Editing a nanobody against a MerR family regulator

The nanobody covers a largely helical surface in the N-terminal part of its target, a MerR family transcriptional regulator from Actinomycetes. Small hydrophobic side chains lie there alongside arginines.

Target sequence: MRTSELAALAGVTIRTLRHYHQIGLIEEPGRSPNDYREYDVRHLARLLRIIRLTELGVPLAELPEVLDDPDAAADLLDRLDEEAAAGIRRLTSRRAVIAVLRQHGAMQDLPGCSGASSRPVPAPPMIPAPPMAGPGG

Starting nanobody sequence: QVQLQESGGGLVQAGGSLRLSCAASGSTSGINVMGWYRQAPGKEREFVAAITSGGRSSYADSVKGRFTISRDNAKNTVYLQMNSLKPEDTAVYYCAVVQETPSLRLYWGQGTQVTVSS

Structure prediction before any mutation:
Amino acid sequence: MRTSELAALAGVTIRTLRHYHQIGLIEEPGRSPNDYREYDVRHLARLLRIIRLTELGVPLAELPEVLDDPDAAADLLDRLDEEAAAGIRRLTSRRAVIAVLRQHGAMQDLPGCSGASSRPVPAPPMIPAPPMAGPGG
Amino acid sequence: QVQLQESGGGLVQAGGSLRLSCAASGSTSGINVMGWYRQAPGKEREFVAAITSGGRSSYADSVKGRFTISRDNAKNTVYLQMNSLKPEDTAVYYCAVVQETPSLRLYWGQGTQVTVSS
């Protein structure tokens, strides 16, 4: 498998793949008799693992530690899962706020809405803001 | 372990079409890459096409625009639609599957003969 074929399959540029070689994330492939780089399926599998972790938000600087250490990889996955759970809580609270604003807007746009008097006296937000306020990922 | 069953090879006239299939069975969790290699008599095995579980694909330059790879993740099956076949496409076509479990494993099919007559 040549460099361009590997890069296309992984969804990265040739420059990105060369960068991964420079920083030691991927071993250099063997050379064919005509001096072309010849990647095998082991290079592909490692590259796909790198891509998966970066898509989950793992910085390239952390990858050498976790790619070859199962305990470090387990700790990373625990952190990623907790970040995802916090994100779900934030988005759930946002949806609750939108629902409240819709109810207020609907009542303002339809004064005297018959049968809709089941709306209680304004209550505090049902879902408090999440305790984690950190931006980014 | 993973077992691979290839089908769809045969004899076809130049300009014709064939569709290859490769079904993976057994312990199939963690299959993330499925693809095709080919070997003509007296030549090295060469890459043809591959596809990831996410649907990203790559092709050798010699087959681009003529061959289309696809997969059914629910059936663990990869397909190669081969159009505008040339005598140069005559080879044994091998299914290849990469399984990522605690260890990386590569499986090869037994091969299916494709013969394109002029």

Numbering runs straight along each chain, without an antibody scheme. Every structure here is a model, and every effect on binding is a computed judgment of the modelled interface, not a measurement.

At the start, the binder's CDR2 lies over target Leu9, and Val33 of CDR1 rests on target Leu44. CDR3 covers target Val41 and Ala45 and reaches Arg49 and Arg52. Each step edits the parent sequence, meaning the best design so far, and is compared with it. Edited residues always belong to the binder.

Step 1 is Ala50Ser in CDR2, where the alanine only grazes target Leu9. Predicted binding is reduced, and the variant has no reliable placement on the target. A hydroxyl may be costly to bury beside a leucine, though so faint a contact explains little. Ala50 stays.

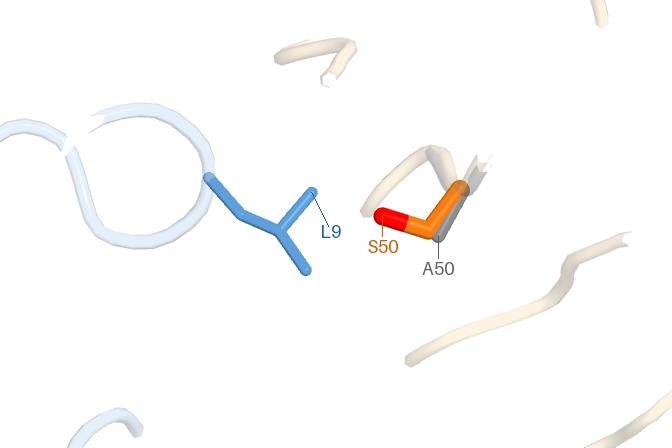
Ala50Ser beside target Leu9, with the old side chain in gray, the new one in orange and target residues in blue. Each close-up shows one of several predicted models, with close polar atoms joined by dashes; some don't hold up in repeat predictions, and the text doesn't count them.

Step 2 combines Val33Lys and Glu100Tyr. The valine packs against target Leu44, and the CDR3 glutamate forms salt bridges with target Arg49 and Arg52. The calculation disfavors the pair and finds no dependable binding position. A charge arrives at a hydrophobic contact while another leaves the arginines, and either change could be responsible. Both are dropped.

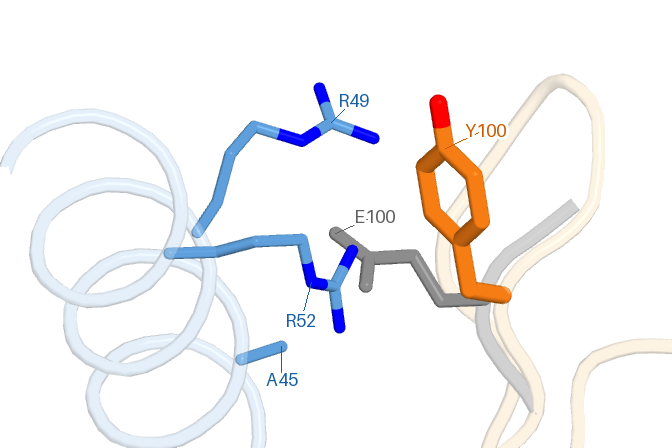
Glu100Tyr with target Ala45, Arg49 and Arg52.

Step 3 pairs Glu100Thr with Leu104Trp, replacing the arginines' partner and a leucine that rests on target Ala45. The predicted effect is negative, and the docking becomes uncertain. Tryptophan may be too bulky to lie against the helix here, but its effect cannot be separated from that of the threonine. The parent sequence stands.

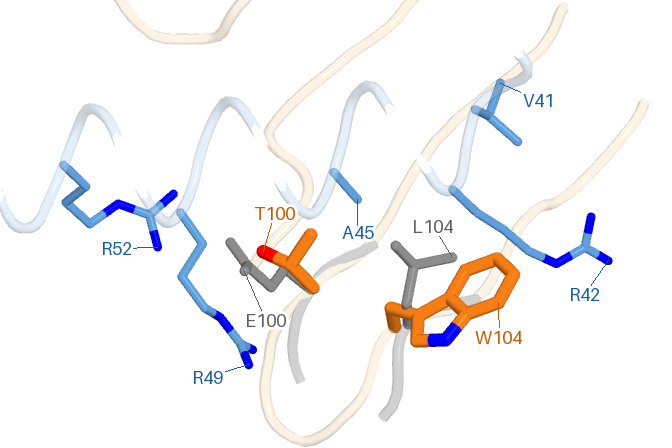
Leu104Trp and Glu100Thr with target Val41, Arg42, Ala45, Arg49 and Arg52.

In step 4, Ala50Met lengthens the side chain that brushes target Leu9, and Glu100Arg reverses the charge facing Arg49 and Arg52. Predicted affinity decreases, with no trustworthy arrangement of the complex. Repulsion among the arginines is plausible, as is crowding by the methionine. Neither edit is kept.

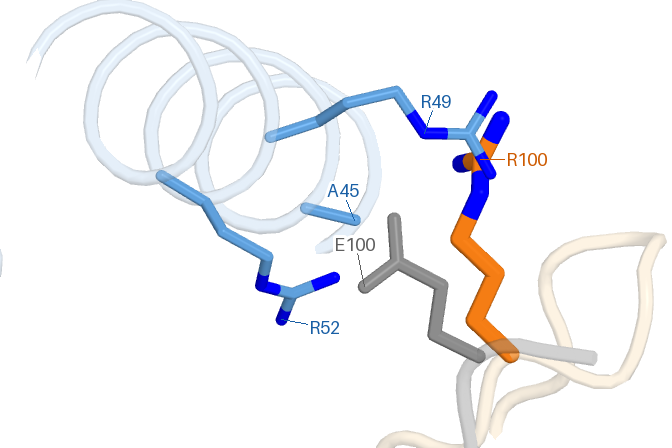
Glu100Arg with target Ala45, Arg49 and Arg52.

Step 5 tries Ser57Thr and Leu106Glu. The CDR2 serine lies at the edge of target Leu9, and the CDR3 leucine packs against Val41. Predicted binding is essentially unchanged. Thr57 is just as peripheral, and Glu106 still leans on Val41, perhaps through the nonpolar stem of its side chain. The parent sequence is retained.

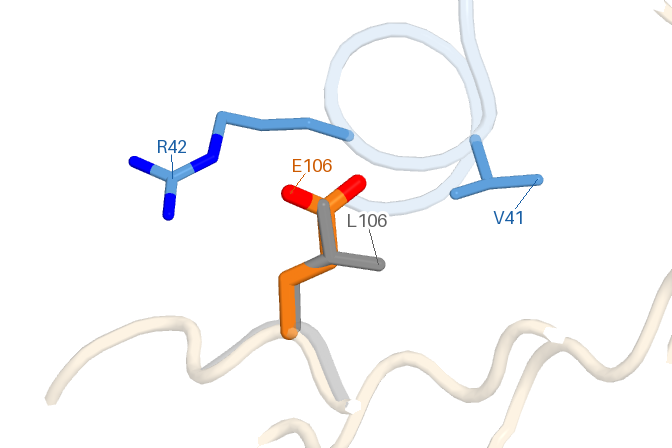
Leu106Glu with target Val41 and Arg42.

Step 6 makes the single edit Val33Asp, at the contact with target Leu44. The edit is disfavored by the calculation, which no longer places the binder with any certainty. Burying a carboxylate against leucine is probably expensive. Together with the lysine variant in step 2, this suggests that the position needs a nonpolar side chain, and Val33 remains.

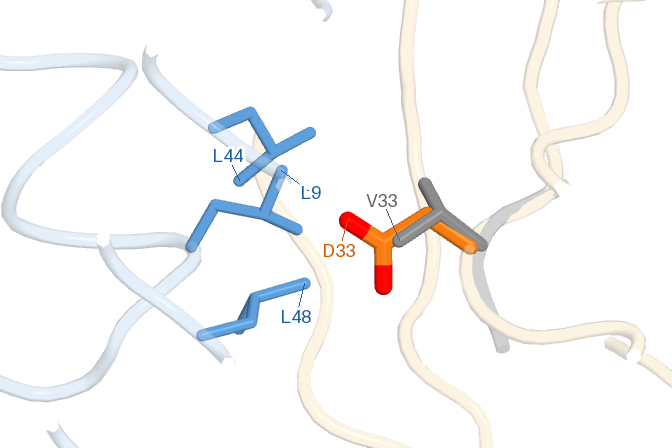
Val33Asp with target Leu9, Leu44 and Leu48.

Step 7 is Glu100Ser alone, removing the carboxylate that pairs with target Arg49 and Arg52. The predicted effect is about neutral, although the serine makes no lasting contact with the target. The salt bridges thus seem dispensable in this design, perhaps because exposed ion pairs gain little over hydration. Their loss alone is unlikely to explain steps 2 to 4, which leaves the accompanying edits or the particular replacements at position 100. With no gain, Glu100 stays.

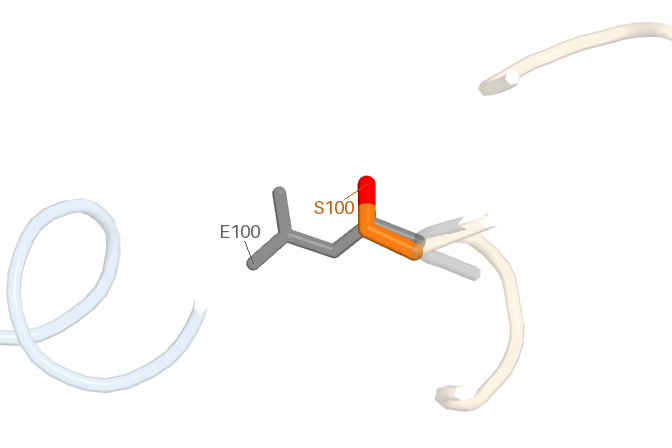
Close-up of Glu100Ser, with no target residue near enough to be drawn.

Step 8 shortens neighboring CDR2 residues with Arg56Ser and Ser57Ala. The arginine lies against target Leu9 and Gly11, while the serine skims Leu9. Predicted affinity holds roughly level. Both new residues only brush Leu9, so the arginine's packing appears to contribute little. The pair is not adopted.

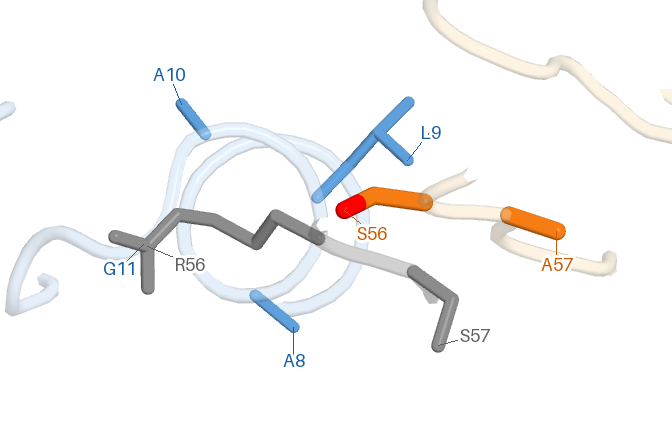
Arg56Ser and Ser57Ala with target Ala8, Leu9, Ala10 and Gly11.

Step 9 brings Ser57Thr and Ser58Thr. Ser57 is marginal to target Leu9, whereas Ser58 packs on it and hydrogen bonds to the backbone of Glu5. The calculation shows no real preference. Thr57 remains marginal, and Thr58 keeps the Leu9 contact without the hydrogen bond, which suggests that the bond is not essential. The parent sequence carries on.

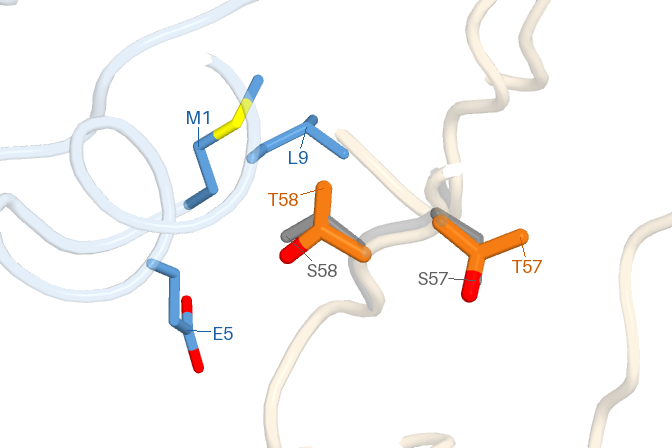
Ser58Thr and Ser57Thr with target Met1, Glu5 and Leu9.

Step 10 joins Arg56Ser to Pro102Tyr. The arginine lies on target Leu9 and Gly11, and the CDR3 proline has no consistent partner. Predicted binding is improved. Ser56 keeps only a light touch on Leu9, but Tyr102 packs against target Pro70, Ala74 and Leu77, and its backbone hydrogen bonds to Arg49. An aromatic ring suits this previously uncovered hydrophobic patch. Since Arg56Ser was part of a neutral pair in step 8, the tyrosine is the likelier cause, though it is not tested alone. Both edits enter the parent sequence.

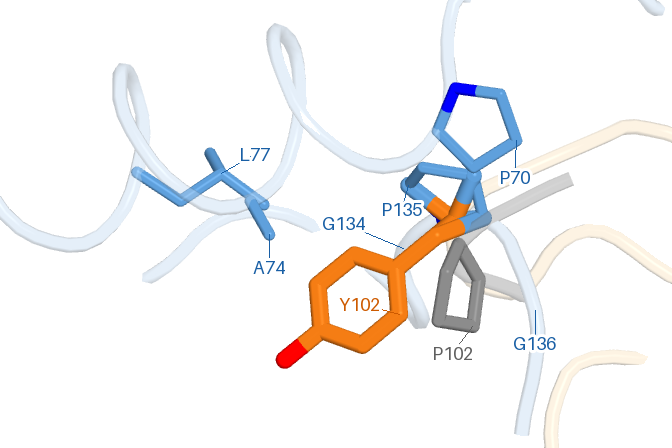
Pro102Tyr with target residues including Pro70, Ala74 and Leu77.

Step 11 tests Ser57Glu with Tyr102Trp, changing the serine at the fringe of target Leu9 and the ring on Pro70, Ala74 and Leu77. Predicted binding is weaker, and the complex has no well-defined arrangement. The larger indole may not fit the patch, or the new charge may be unwelcome near Leu9. Both edits are set aside.

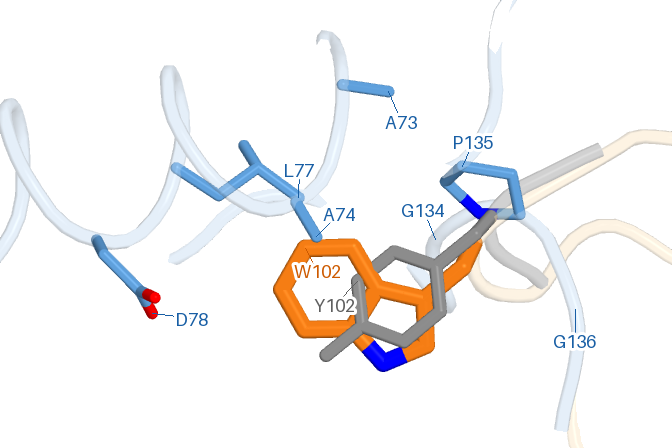
Tyr102Trp with target residues including Ala73, Ala74, Leu77 and Asp78.

Step 12 is Val98Leu, at a CDR3 residue that packs against target Val41 and Ala45 in the current parent sequence. Predicted affinity falls, and the binder's position becomes doubtful. Both side chains are hydrophobic, so shape is the likely issue: the longer leucine may hold the binder off a helix that valine fits closely. Val98 is kept.

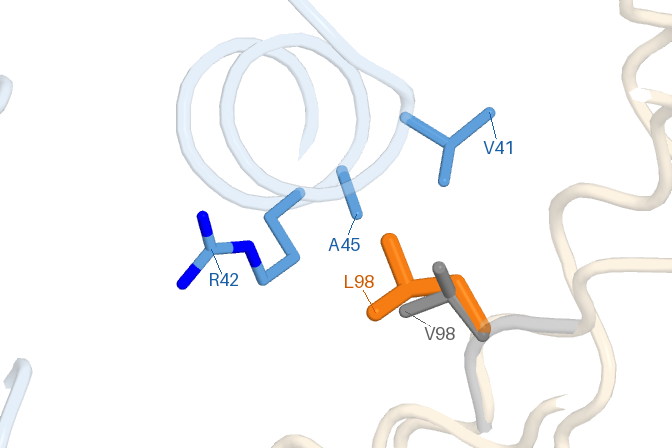
Val98Leu with target Val41, Arg42 and Ala45.

Step 13 combines Tyr102Thr and Ser103Phe. The tyrosine covers the target patch around Ala74, and the serine lightly touches Arg49 and Pro70. This pair is disfavored by the calculation, with no convincing docked structure. Threonine is probably too short to cover the patch, and a ring one position along may point the wrong way or crowd the loop. Neither is carried forward.

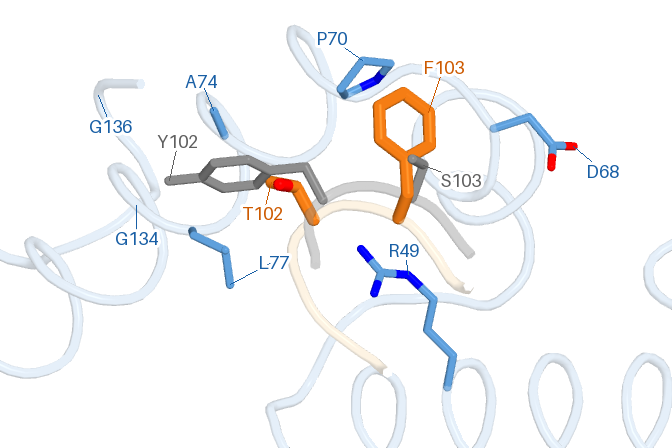
Tyr102Thr and Ser103Phe with target residues including Arg49, Pro70, Ala74 and Leu77.

Step 14 makes Thr101Val and Tyr102Glu. The threonine has no regular target contact, while the tyrosine lies on Pro70, Ala74 and Leu77. The predicted effect is negative, and no binding position is secure. A carboxylate is a poor match for that nonpolar surface, although the valine could also disturb the loop. The parent sequence stays as it is.

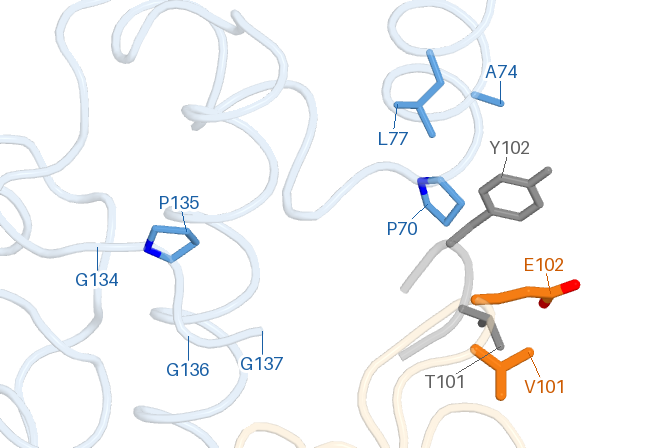
Tyr102Glu and Thr101Val with target residues including Pro70, Ala74 and Leu77.

Step 15 trims peripheral residues with Asn32Ala and Ser103Gly. The CDR1 asparagine just reaches target Ala45, and the serine grazes Arg49 and Pro70. Predicted binding is reduced. Ala32 has no stable contact, and Gly103 retains only the touch on Arg49. Such small losses hardly explain the result; glycine might also loosen the loop carrying Tyr102. Both edits are dropped.

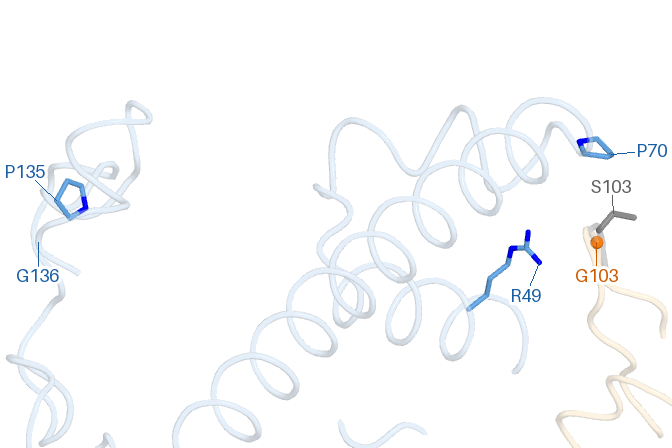
Ser103Gly with target Arg49, Pro70, Pro135 and Gly136.

Step 16 combines Ser57Ala and Leu106Glu. In this parent sequence the serine skims target Leu9, and the leucine has only slight contact with Val41 and Arg42. Predicted binding is much stronger. Ala57 remains peripheral, Glu106 packs against Arg42, and the binder's framework Phe47 gains contact with target Glu38. An acid beside an arginine is electrostatically sensible, though the model shows packing rather than a salt bridge. Each edit appeared earlier in a neutral pair, so the gain may depend on their combination or on the Tyr102 background, and neither can take sole credit. Both join the parent sequence.

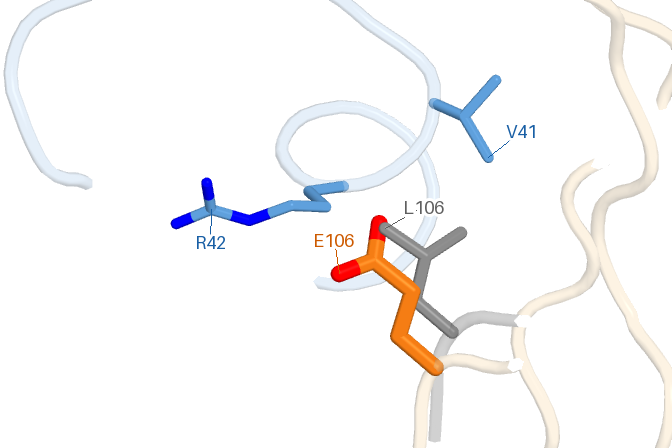
Leu106Glu with target Val41 and Arg42.

Step 17 tries Glu100Gln and Tyr102His. The glutamate packs on target Arg49 and pairs with both it and Arg52, while the tyrosine now covers Pro70, Ala73, Ala74 and Leu77. Predicted affinity decreases sharply, and the model loses a reliable placement. Histidine is smaller and more polar than tyrosine, and glutamine lacks the charge. Step 7 points suspicion toward the histidine, but the salt bridges may matter more in this background. Neither edit is retained.

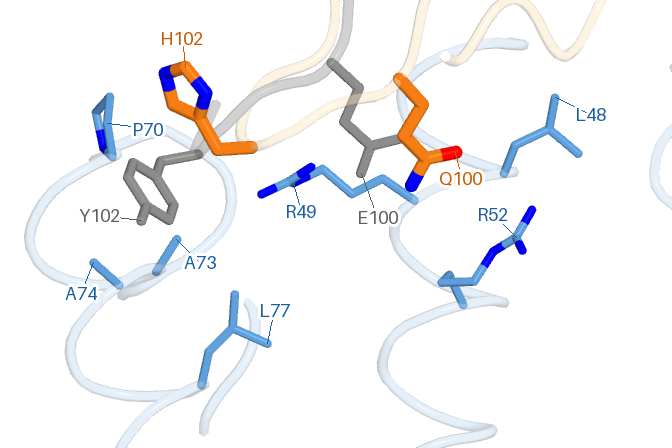
Tyr102His and Glu100Gln with target residues including Arg49, Arg52, Pro70, Ala74 and Leu77.

Step 18 is Ser58Gly, removing a side chain that now packs against target Met1 and Leu9. The edit is favored by the calculation. Gly58 only brushes Glu5 and Leu9, but its binder neighbors gain: Ala50 packs on target Val41, Thr52 packs on Leu44, and the backbone of Tyr59 hydrogen bonds to Glu5. Glycine probably lets CDR2 settle closer, which neither serine nor the threonine of step 9 would allow. The edit is kept.

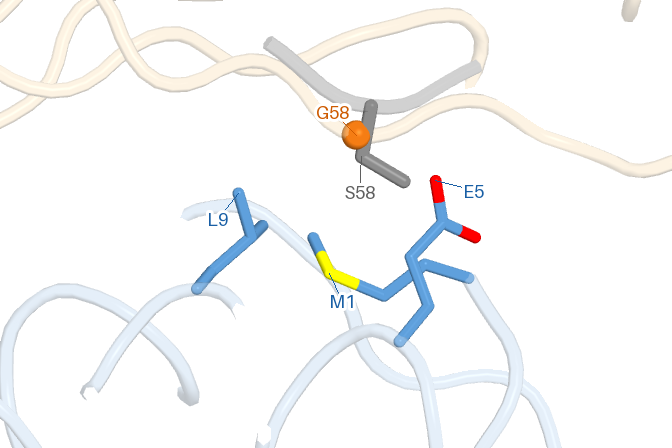
Ser58Gly with target Met1, Glu5 and Leu9.

The design from step 18 is the best overall. It carries Arg56Ser, Ser57Ala, Ser58Gly, Pro102Tyr and Leu106Glu, has a confidently modelled interface, and is predicted to bind far more strongly than the starting nanobody.

Final nanobody sequence: QVQLQESGGGLVQAGGSLRLSCAASGSTSGINVMGWYRQAPGKEREFVAAITSGGSAGYADSVKGRFTISRDNAKNTVYLQMNSLKPEDTAVYYCAVVQETYSLREYWGQGTQVTVSS

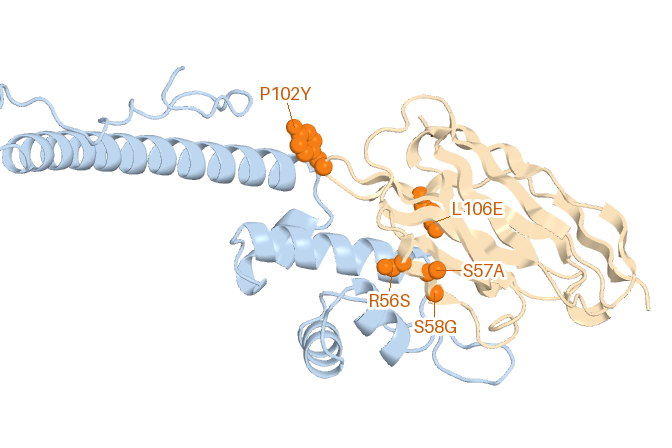
The final complex, with the target in pale blue, the binder in pale orange and side chains that differ from the start as orange spheres.

The predictions favor a close hydrophobic fit on the target helix bearing Val41, Leu44, Ala45 and Leu48. Binder Val33, Ala50, Thr52, Val98 and Leu104 cover it with modestly sized side chains. Beside it, the target patch of Pro70, Ala73, Ala74 and Leu77 is best served by tyrosine at binder position 102. Every variant replacing that tyrosine is predicted to bind less well, although each also carries another edit.

Around this core, the favored design sets acids near target arginines, with Glu106 at Arg42 and Glu100 at Arg49 and Arg52, though serine at position 100 is tolerated in the starting design. Small residues suit binder positions 56 to 58, especially glycine at 58. The framework also contributes in the final model, through positions that were never edited: Tyr37 meets target Asp40 and Val41, Phe47 packs on these and on Met1 and Glu38, and Asp61 and Lys64 form salt bridges with target Arg2 and Glu5, respectively.

The calculations argue against charge at binder position 33, a hydroxyl at 50 and extra length at 98. Less certainly, because the evidence comes from paired edits, they discourage bulk at 50 and 104, positive charge at 100, and anything but tyrosine at 102.